# Editing a minibinder against a tail tube protein

The binder covers a mixed surface on a tail tube protein from Alphaproteobacteria: a largely nonpolar helix face, bordered by loops and strands that offer backbone groups and charged side chains. The binder has 65 residues and meets this surface with two helices. All structures and binding effects here come from computation, and none is an experimental result.

Target sequence: MAIHKNAGTKLFISPTAVVPDTVNAMTDVAALAFFEGIDDWIEVEEVEDFGELGDTSEEITFTAVGNRRVRKLKGPRNAGTQAVVVGRDPLDDGQEQFIAAEKTDFNYPIKIELADARAPEFTDSVLYYAGLVMSQPVNLGNVSNVVRRTFNVGINTGVYEVASEQIVTP

Starting binder: SRERRRELREILRRNQEQNLRYFRKGVKRILEEAEEEGDEDIEEIMEEVEEAEAIARRELREVSQ

Backbone model:
Amino acid sequence: MAIHKNAGTKLFISPTAVVPDTVNAMTDVAALAFFEGIDDWIEVEEVEDFGELGDTSEEITFTAVGNRRVRKLKGPRNAGTQAVVVGRDPLDDGQEQFIAAEKTDFNYPIKIELADARAPEFTDSVLYYAGLVMSQPVNLGNVSNVVRRTFNVGINTGVYEVASEQIVTP
Amino acid sequence: SRERRRELREILRRNQEQNLRYFRKGVKRILEEAEEEGDEDIEEIMEEVEEAEAIARRELREVSQ
Repeated sequence: MAIHKNAGTKLFISPTAVVPDTVNAMTDVAALAFFEGIDDWIEVEEVEDFGELGDTSEEITFTAVGNRRVRKLKGPRNAGTQAVVVGRDPLDDGQEQFIAAEKTDFNYPIKIELADARAPEFTDSVLYYAGLVMSQPVNLGNVSNVVRRTFNVGINTGVYEVASEQIVTP
Repeated sequence: SRERRRELREILRRNQEQNLRYFRKGVKRILEEAEEEGDEDIEEIMEEVEEAEAIARRELREVSQ
């Protein structure tokens, strides 16, 4: 098993809000279908800390669909709060979407692509969930530091992981 | 306030329509992969996703009323 660094990990948010209860009522297969069908992901750049996805001692189930291995790492009741720290970039569409999301009471789908493929012919593992952006404080720091912003996300659905798998090229 | 409630309802309706579209797209992708791999569980997969779609359609109707 290769040791994975967070360098290359990517964070995305969908601007299309979801109702957490709808996702949480789905089976793992249905939830996978929902997240995998999303096509309006916006990448968040300049992420310095992806945070934690709550308590990892959680409900774990495995589902296989074709070559996919999907597991639910966290149930909705134990998903917790995530603090995402970015270097402030007002031109970044992903950061702006998180800012806009904080101004609503809606929950938004979030995707994290772990840069953990062991070889070019493998996919990266993916984490899917939806949450409420609860706050967006700015840390001004000192004159030598990059201005940072923290997005505090309340995770209100289960967290679904799609494992790294070999790419099947036609 | 009446205008605000109307605006919020329209936002919710658009979100639910888009979520249903995403779900159907994902179902198509998953079923195609399962059929290509000869997955014996295709019927069970269909039942699970049909149930979820029915729930999503009901929610869309409720927001649209």

Each mutant is made from and compared with the baseline, the best design up to that point.

## Y22H/D41Y

Q: What does Y22H/D41Y do to the starting binder?

A: It is expected to help, and becomes the baseline. On the first helix, H22 keeps tyrosine's hydrogen bond to target D39 but gives up the one to D40. On the second, Y41 reaches the backbone of target A64 and G66, where aspartate had no lasting contact. These new hydrogen bonds may matter, but the edits share the credit.

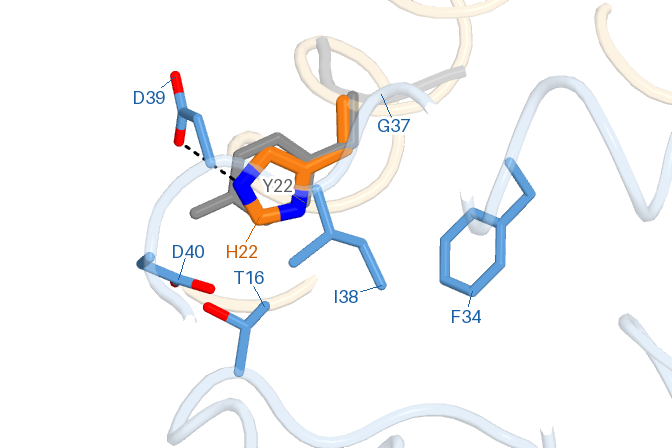
Y22H, with the old side chain gray, the new one orange, and target residues including D39 and D40 blue. These views use one predicted model apiece and draw its polar contacts as dashes; the text goes by what most predictions agree on, which may be fewer bonds.

## I30F

Q: How does I30F fare on the first helix?

A: Predicted affinity is lower, so I30 stays. Phenylalanine retains contact with target L32, A33 and V65 and adds V29, E36 and R68. Touching more does not ensure a better fit, and the ring may crowd this site.

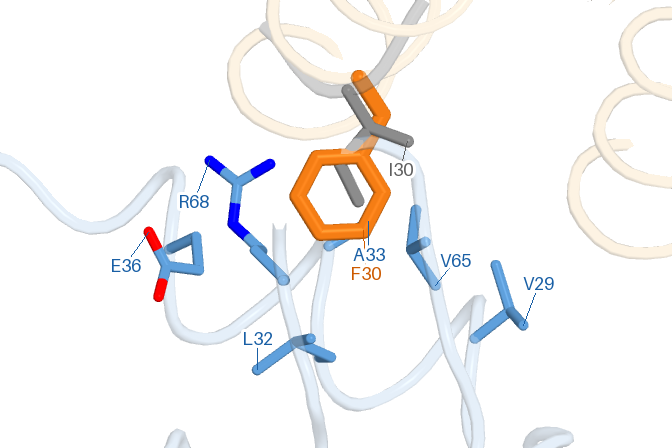
I30F among target V29, L32, A33, E36, V65 and R68.

## Q18S/E37L

Q: What follows from Q18S/E37L?

A: The mutant underperforms in silico and is dropped. The short serine largely loses glutamine's contact with target T16, while leucine lies closer against target G66 and N67 than glutamate did. Binder Y41 also loses its hydrogen bond to target A64. Either edit could be responsible.

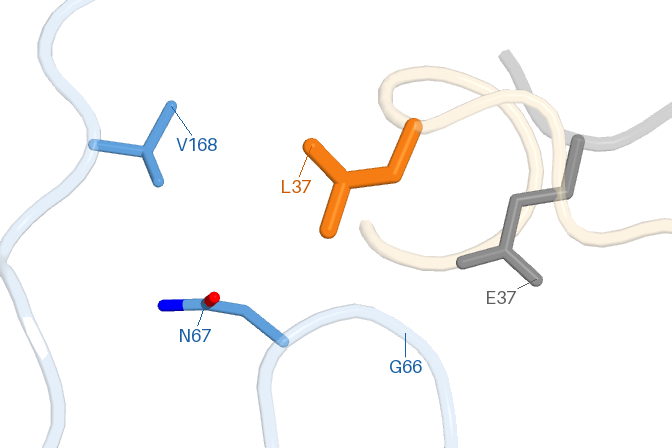
E37L near target G66 and N67, with the old binder overlaid on the new pose.

## Q18K/E59D

Q: Does Q18K/E59D change predicted binding?

A: Yes, it is expected to hurt, and the baseline stands. Binder position 18 still rests against target T16, and position 59 still hydrogen-bonds to target T22, so the contacts leave the decline unexplained.

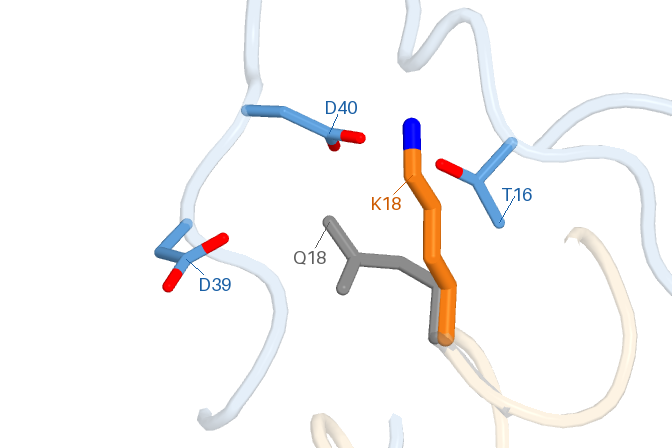
Q18K beside target T16, D39 and D40.

## N15L/N19L

Q: What happens with N15L/N19L on the first helix?

A: This is a far poorer predicted binder and is discarded. In the baseline, both asparagines hydrogen-bond to the backbone of target A17, which leucine side chains cannot do. The mutant cannot be placed reliably on the target, suggesting that this polar pair helps position the helix.

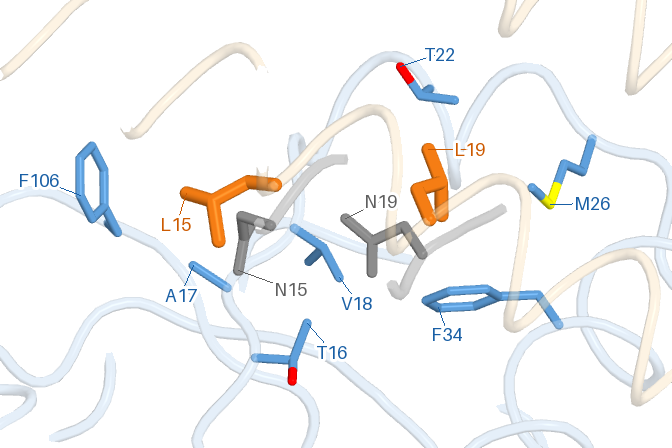
N15L and N19L with target residues including T16, A17 and F34.

## L8W/I30L

Q: How does L8W/I30L compare with the baseline?

A: It is predicted to destabilize the complex, and neither edit is kept. Tryptophan lies against target F106, which L8 only grazed. L30 holds target L32 and A33 but loses V65. Isoleucine's shape may suit that spot better, though this pair cannot establish it.

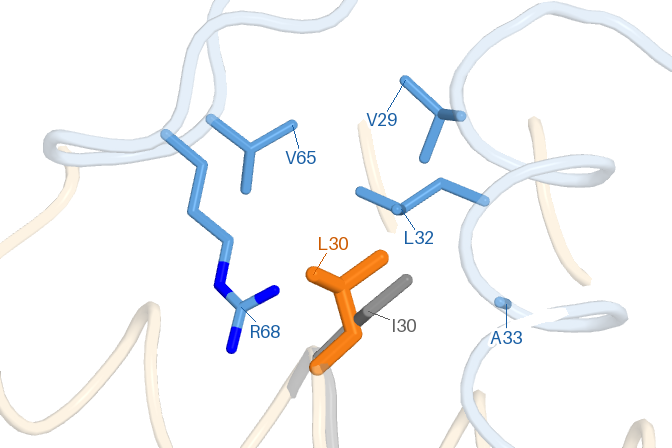
I30L with target residues including L32, A33 and V65.

## V49F

Q: What does V49F do on the second helix?

A: Predicted affinity is higher, and F49 joins the baseline. Valine touched only target A30, whereas phenylalanine spreads across V29, A30 and A33. The gain belongs to this edit alone and probably reflects fuller burial of the target's nonpolar helix face.

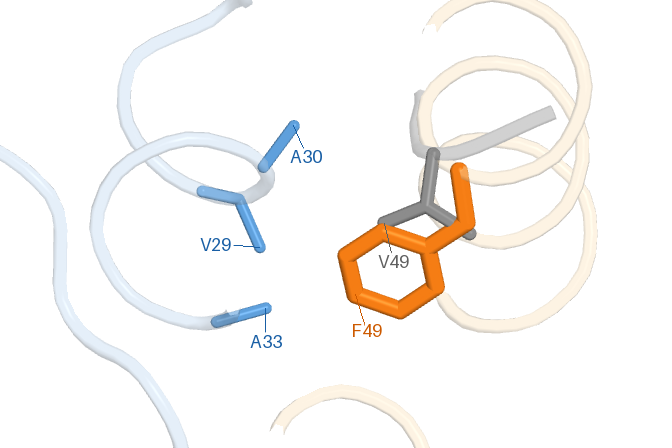
V49F against target V29, A30 and A33.

## H22Y/F49V

Q: What if H22Y/F49V restores two starting residues?

A: The mutant underperforms by a wide margin in silico, so H22 and F49 remain. Tyrosine regains its hydrogen bond to target D40, but valine has no stable contact where F49 covered the target helix. That loss fits the V49F result, although the tyrosine may also contribute.

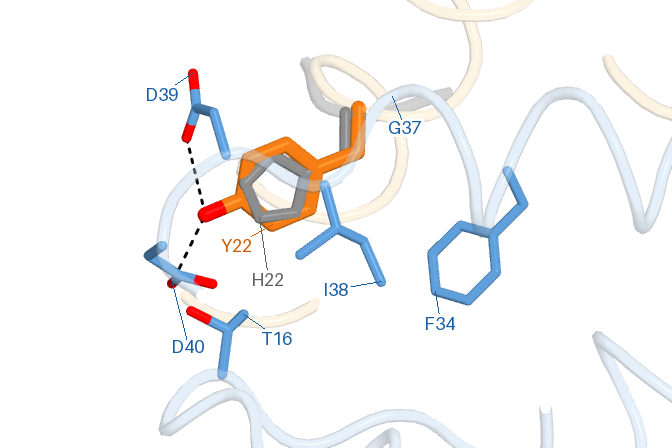
H22Y among target T16, F34, G37, I38, D39 and D40.

## H22F/I45W

Q: What is the effect of H22F/I45W?

A: Predicted affinity is about the same, and the baseline is retained. F22 touches more of the target, including F34, but cannot keep histidine's hydrogen bond to target D39. W45 keeps isoleucine's contact with target V29 and extends to A64 and V65, while binder Y41 loses its bond to A64. Added packing may offset lost hydrogen bonds.

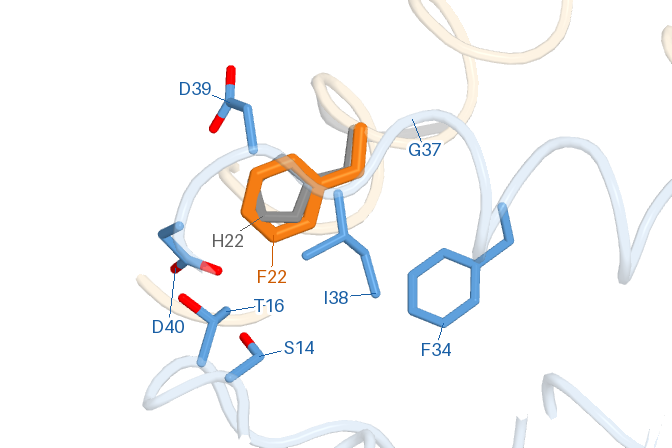
H22F with target residues including F34, I38 and D39.

## E48L/A52L

Q: How does E48L/A52L fare on the second helix?

A: It is expected to hurt substantially and is set aside. L48 still touches target T27 but loses glutamate's hydrogen bond to it. L52, like alanine, contacts target M26, while binder F23 loses M26 and binder F49 loses target V29. Both the missing bond and crowding by leucine are plausible causes.

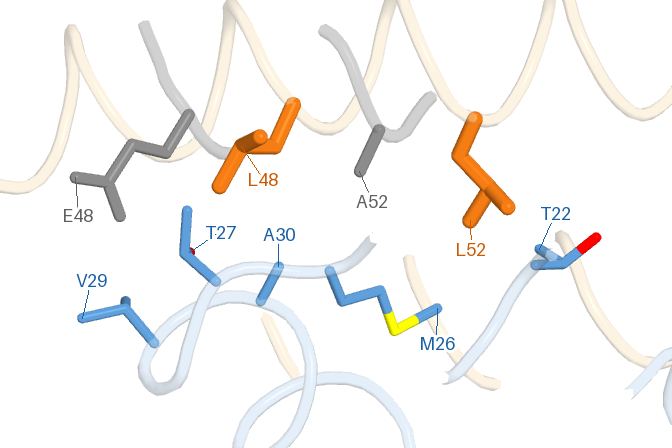
E48L and A52L with target residues including M26, T27 and A30.

## E37D/E59V

Q: What comes of E37D/E59V?

A: The result is a better predicted binder, and both edits carry forward. D37 preserves the hydrogen bond to the backbone of target G66. V59 trades glutamate's bond with target T22 for nonpolar contact with V19, and binder N15 and Q16 gain hydrogen bonds to the backbone of target A17. A closer fit along that loop may explain the gain, though neither edit is tested alone.

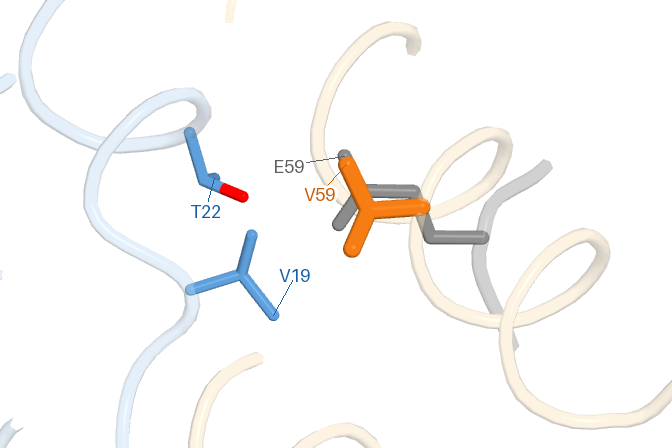
E59V beside target V19 and T22.

## K25L

Q: Does K25L make a difference?

A: Predicted binding hardly changes, and K25 stays. Leucine gives up lysine's salt bridge with target D39 and only brushes the surface. That bridge appears dispensable, perhaps because binder R21 and H22 also engage the same aspartate.

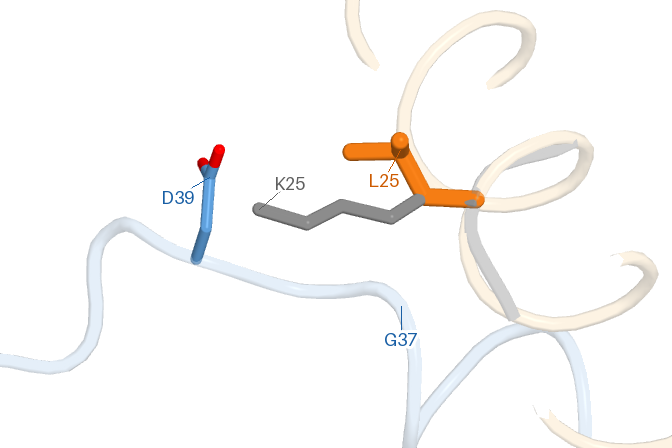
K25L near target G37 and D39.

## Q16Y

Q: How does the complex respond to Q16Y?

A: Predicted affinity is much lower, so Q16 is retained. Tyrosine still touches target V19 but loses glutamine's hydrogen bond to the A17 backbone. Distant bonds from binder D37 and Y41 to the target backbone also vanish, suggesting that the bulky ring shifts the whole binder.

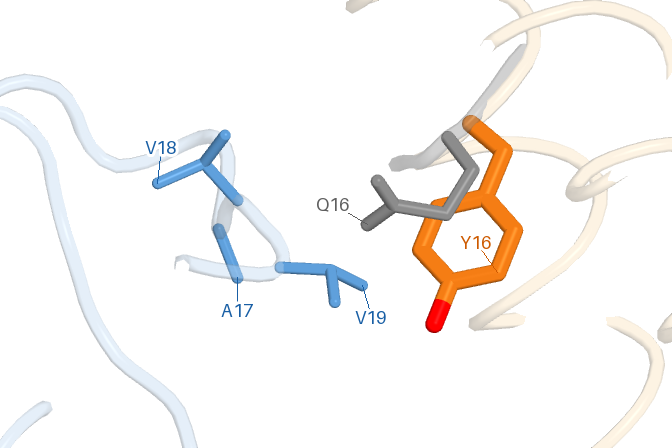
Q16Y beside target A17, V18 and V19.

## Y41K/I55L

Q: Where does Y41K/I55L leave the design?

A: It performs about level with the baseline in silico and is not adopted. Lysine loses tyrosine's hydrogen bond to target A64 and its contact with V65, while L55 covers target T22 and A25 as isoleucine did. The Y41 contacts therefore seem less important than they look.

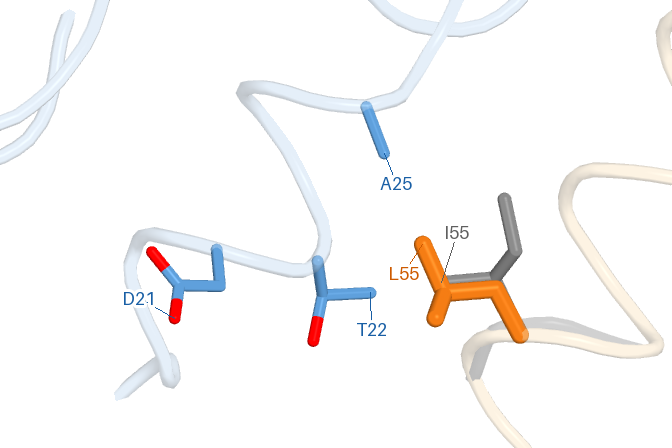
I55L near target D21, T22 and A25.

## N19M/A56H

Q: What is predicted for N19M/A56H?

A: The pair is predicted to destabilize the complex and is left behind. Methionine keeps target F34 and adds V18 and T22, and H56 meets T22 more fully than alanine did. However, binder positions 15 and 19 both lose their hydrogen bonds to target A17. Extra packing seems a poor substitute for them.

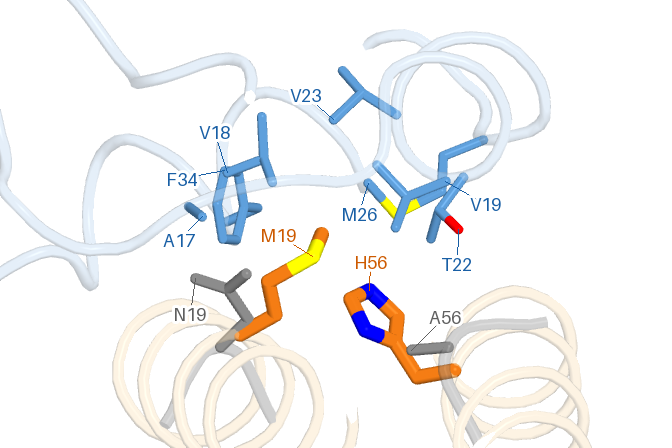
N19M and A56H with target residues including A17, V18, T22 and F34.

## I55L

Q: What does I55L do by itself?

A: It is expected to make little difference, and I55 stays. Leucine keeps contact with target T22 and loses A25, suggesting that this site tolerates either branched side chain.

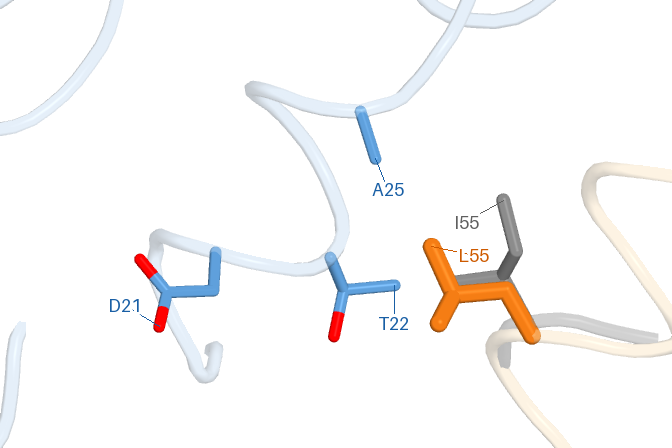
I55L alongside target D21, T22 and A25.

## What this target wants from a binder

The best design carries Y22H/E37D/D41Y/V49F/E59V and is a far better predicted binder than the start, with a confidently modelled interface.

Final binder: SRERRRELREILRRNQEQNLRHFRKGVKRILEEAEEDGDEYIEEIMEEFEEAEAIARRVLREVSQ

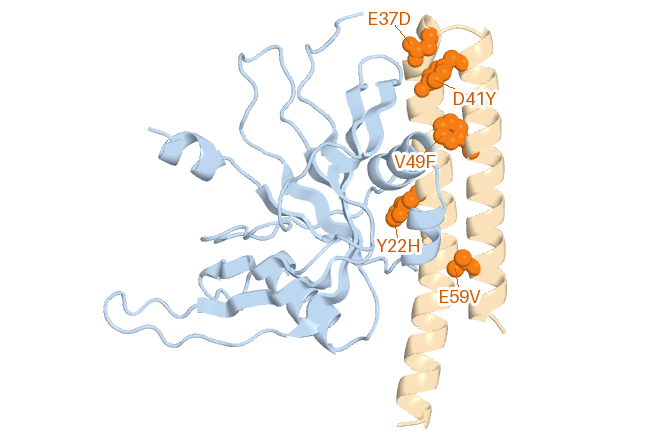
The final complex, with the target pale blue, the binder pale orange and side chains that differ from the start as orange spheres.

The predictions favor a nonpolar center flanked by hydrogen bonds. Binder F23, I30 and F49 cover the target helix from M26 to F34. An aromatic ring suits position 49, whereas position 30 does best with isoleucine among the residues tried. Along the target loop, amide side chains at binder positions 15, 16 and 19 bond to the backbone of A17, and every mutant replacing them underperforms in silico. Binder E48, bonded to target T27, and the small A52 are best kept together.

Binder D37 and V59 are favored as a pair, as are H22 and Y41, although each of the latter can be replaced in a double mutant with little predicted change. Positions 25 and 55 tolerate leucine. The main things to avoid are exchanging the loop-binding amides for hydrophobic or aromatic groups, and adding bulk merely to touch more of the target.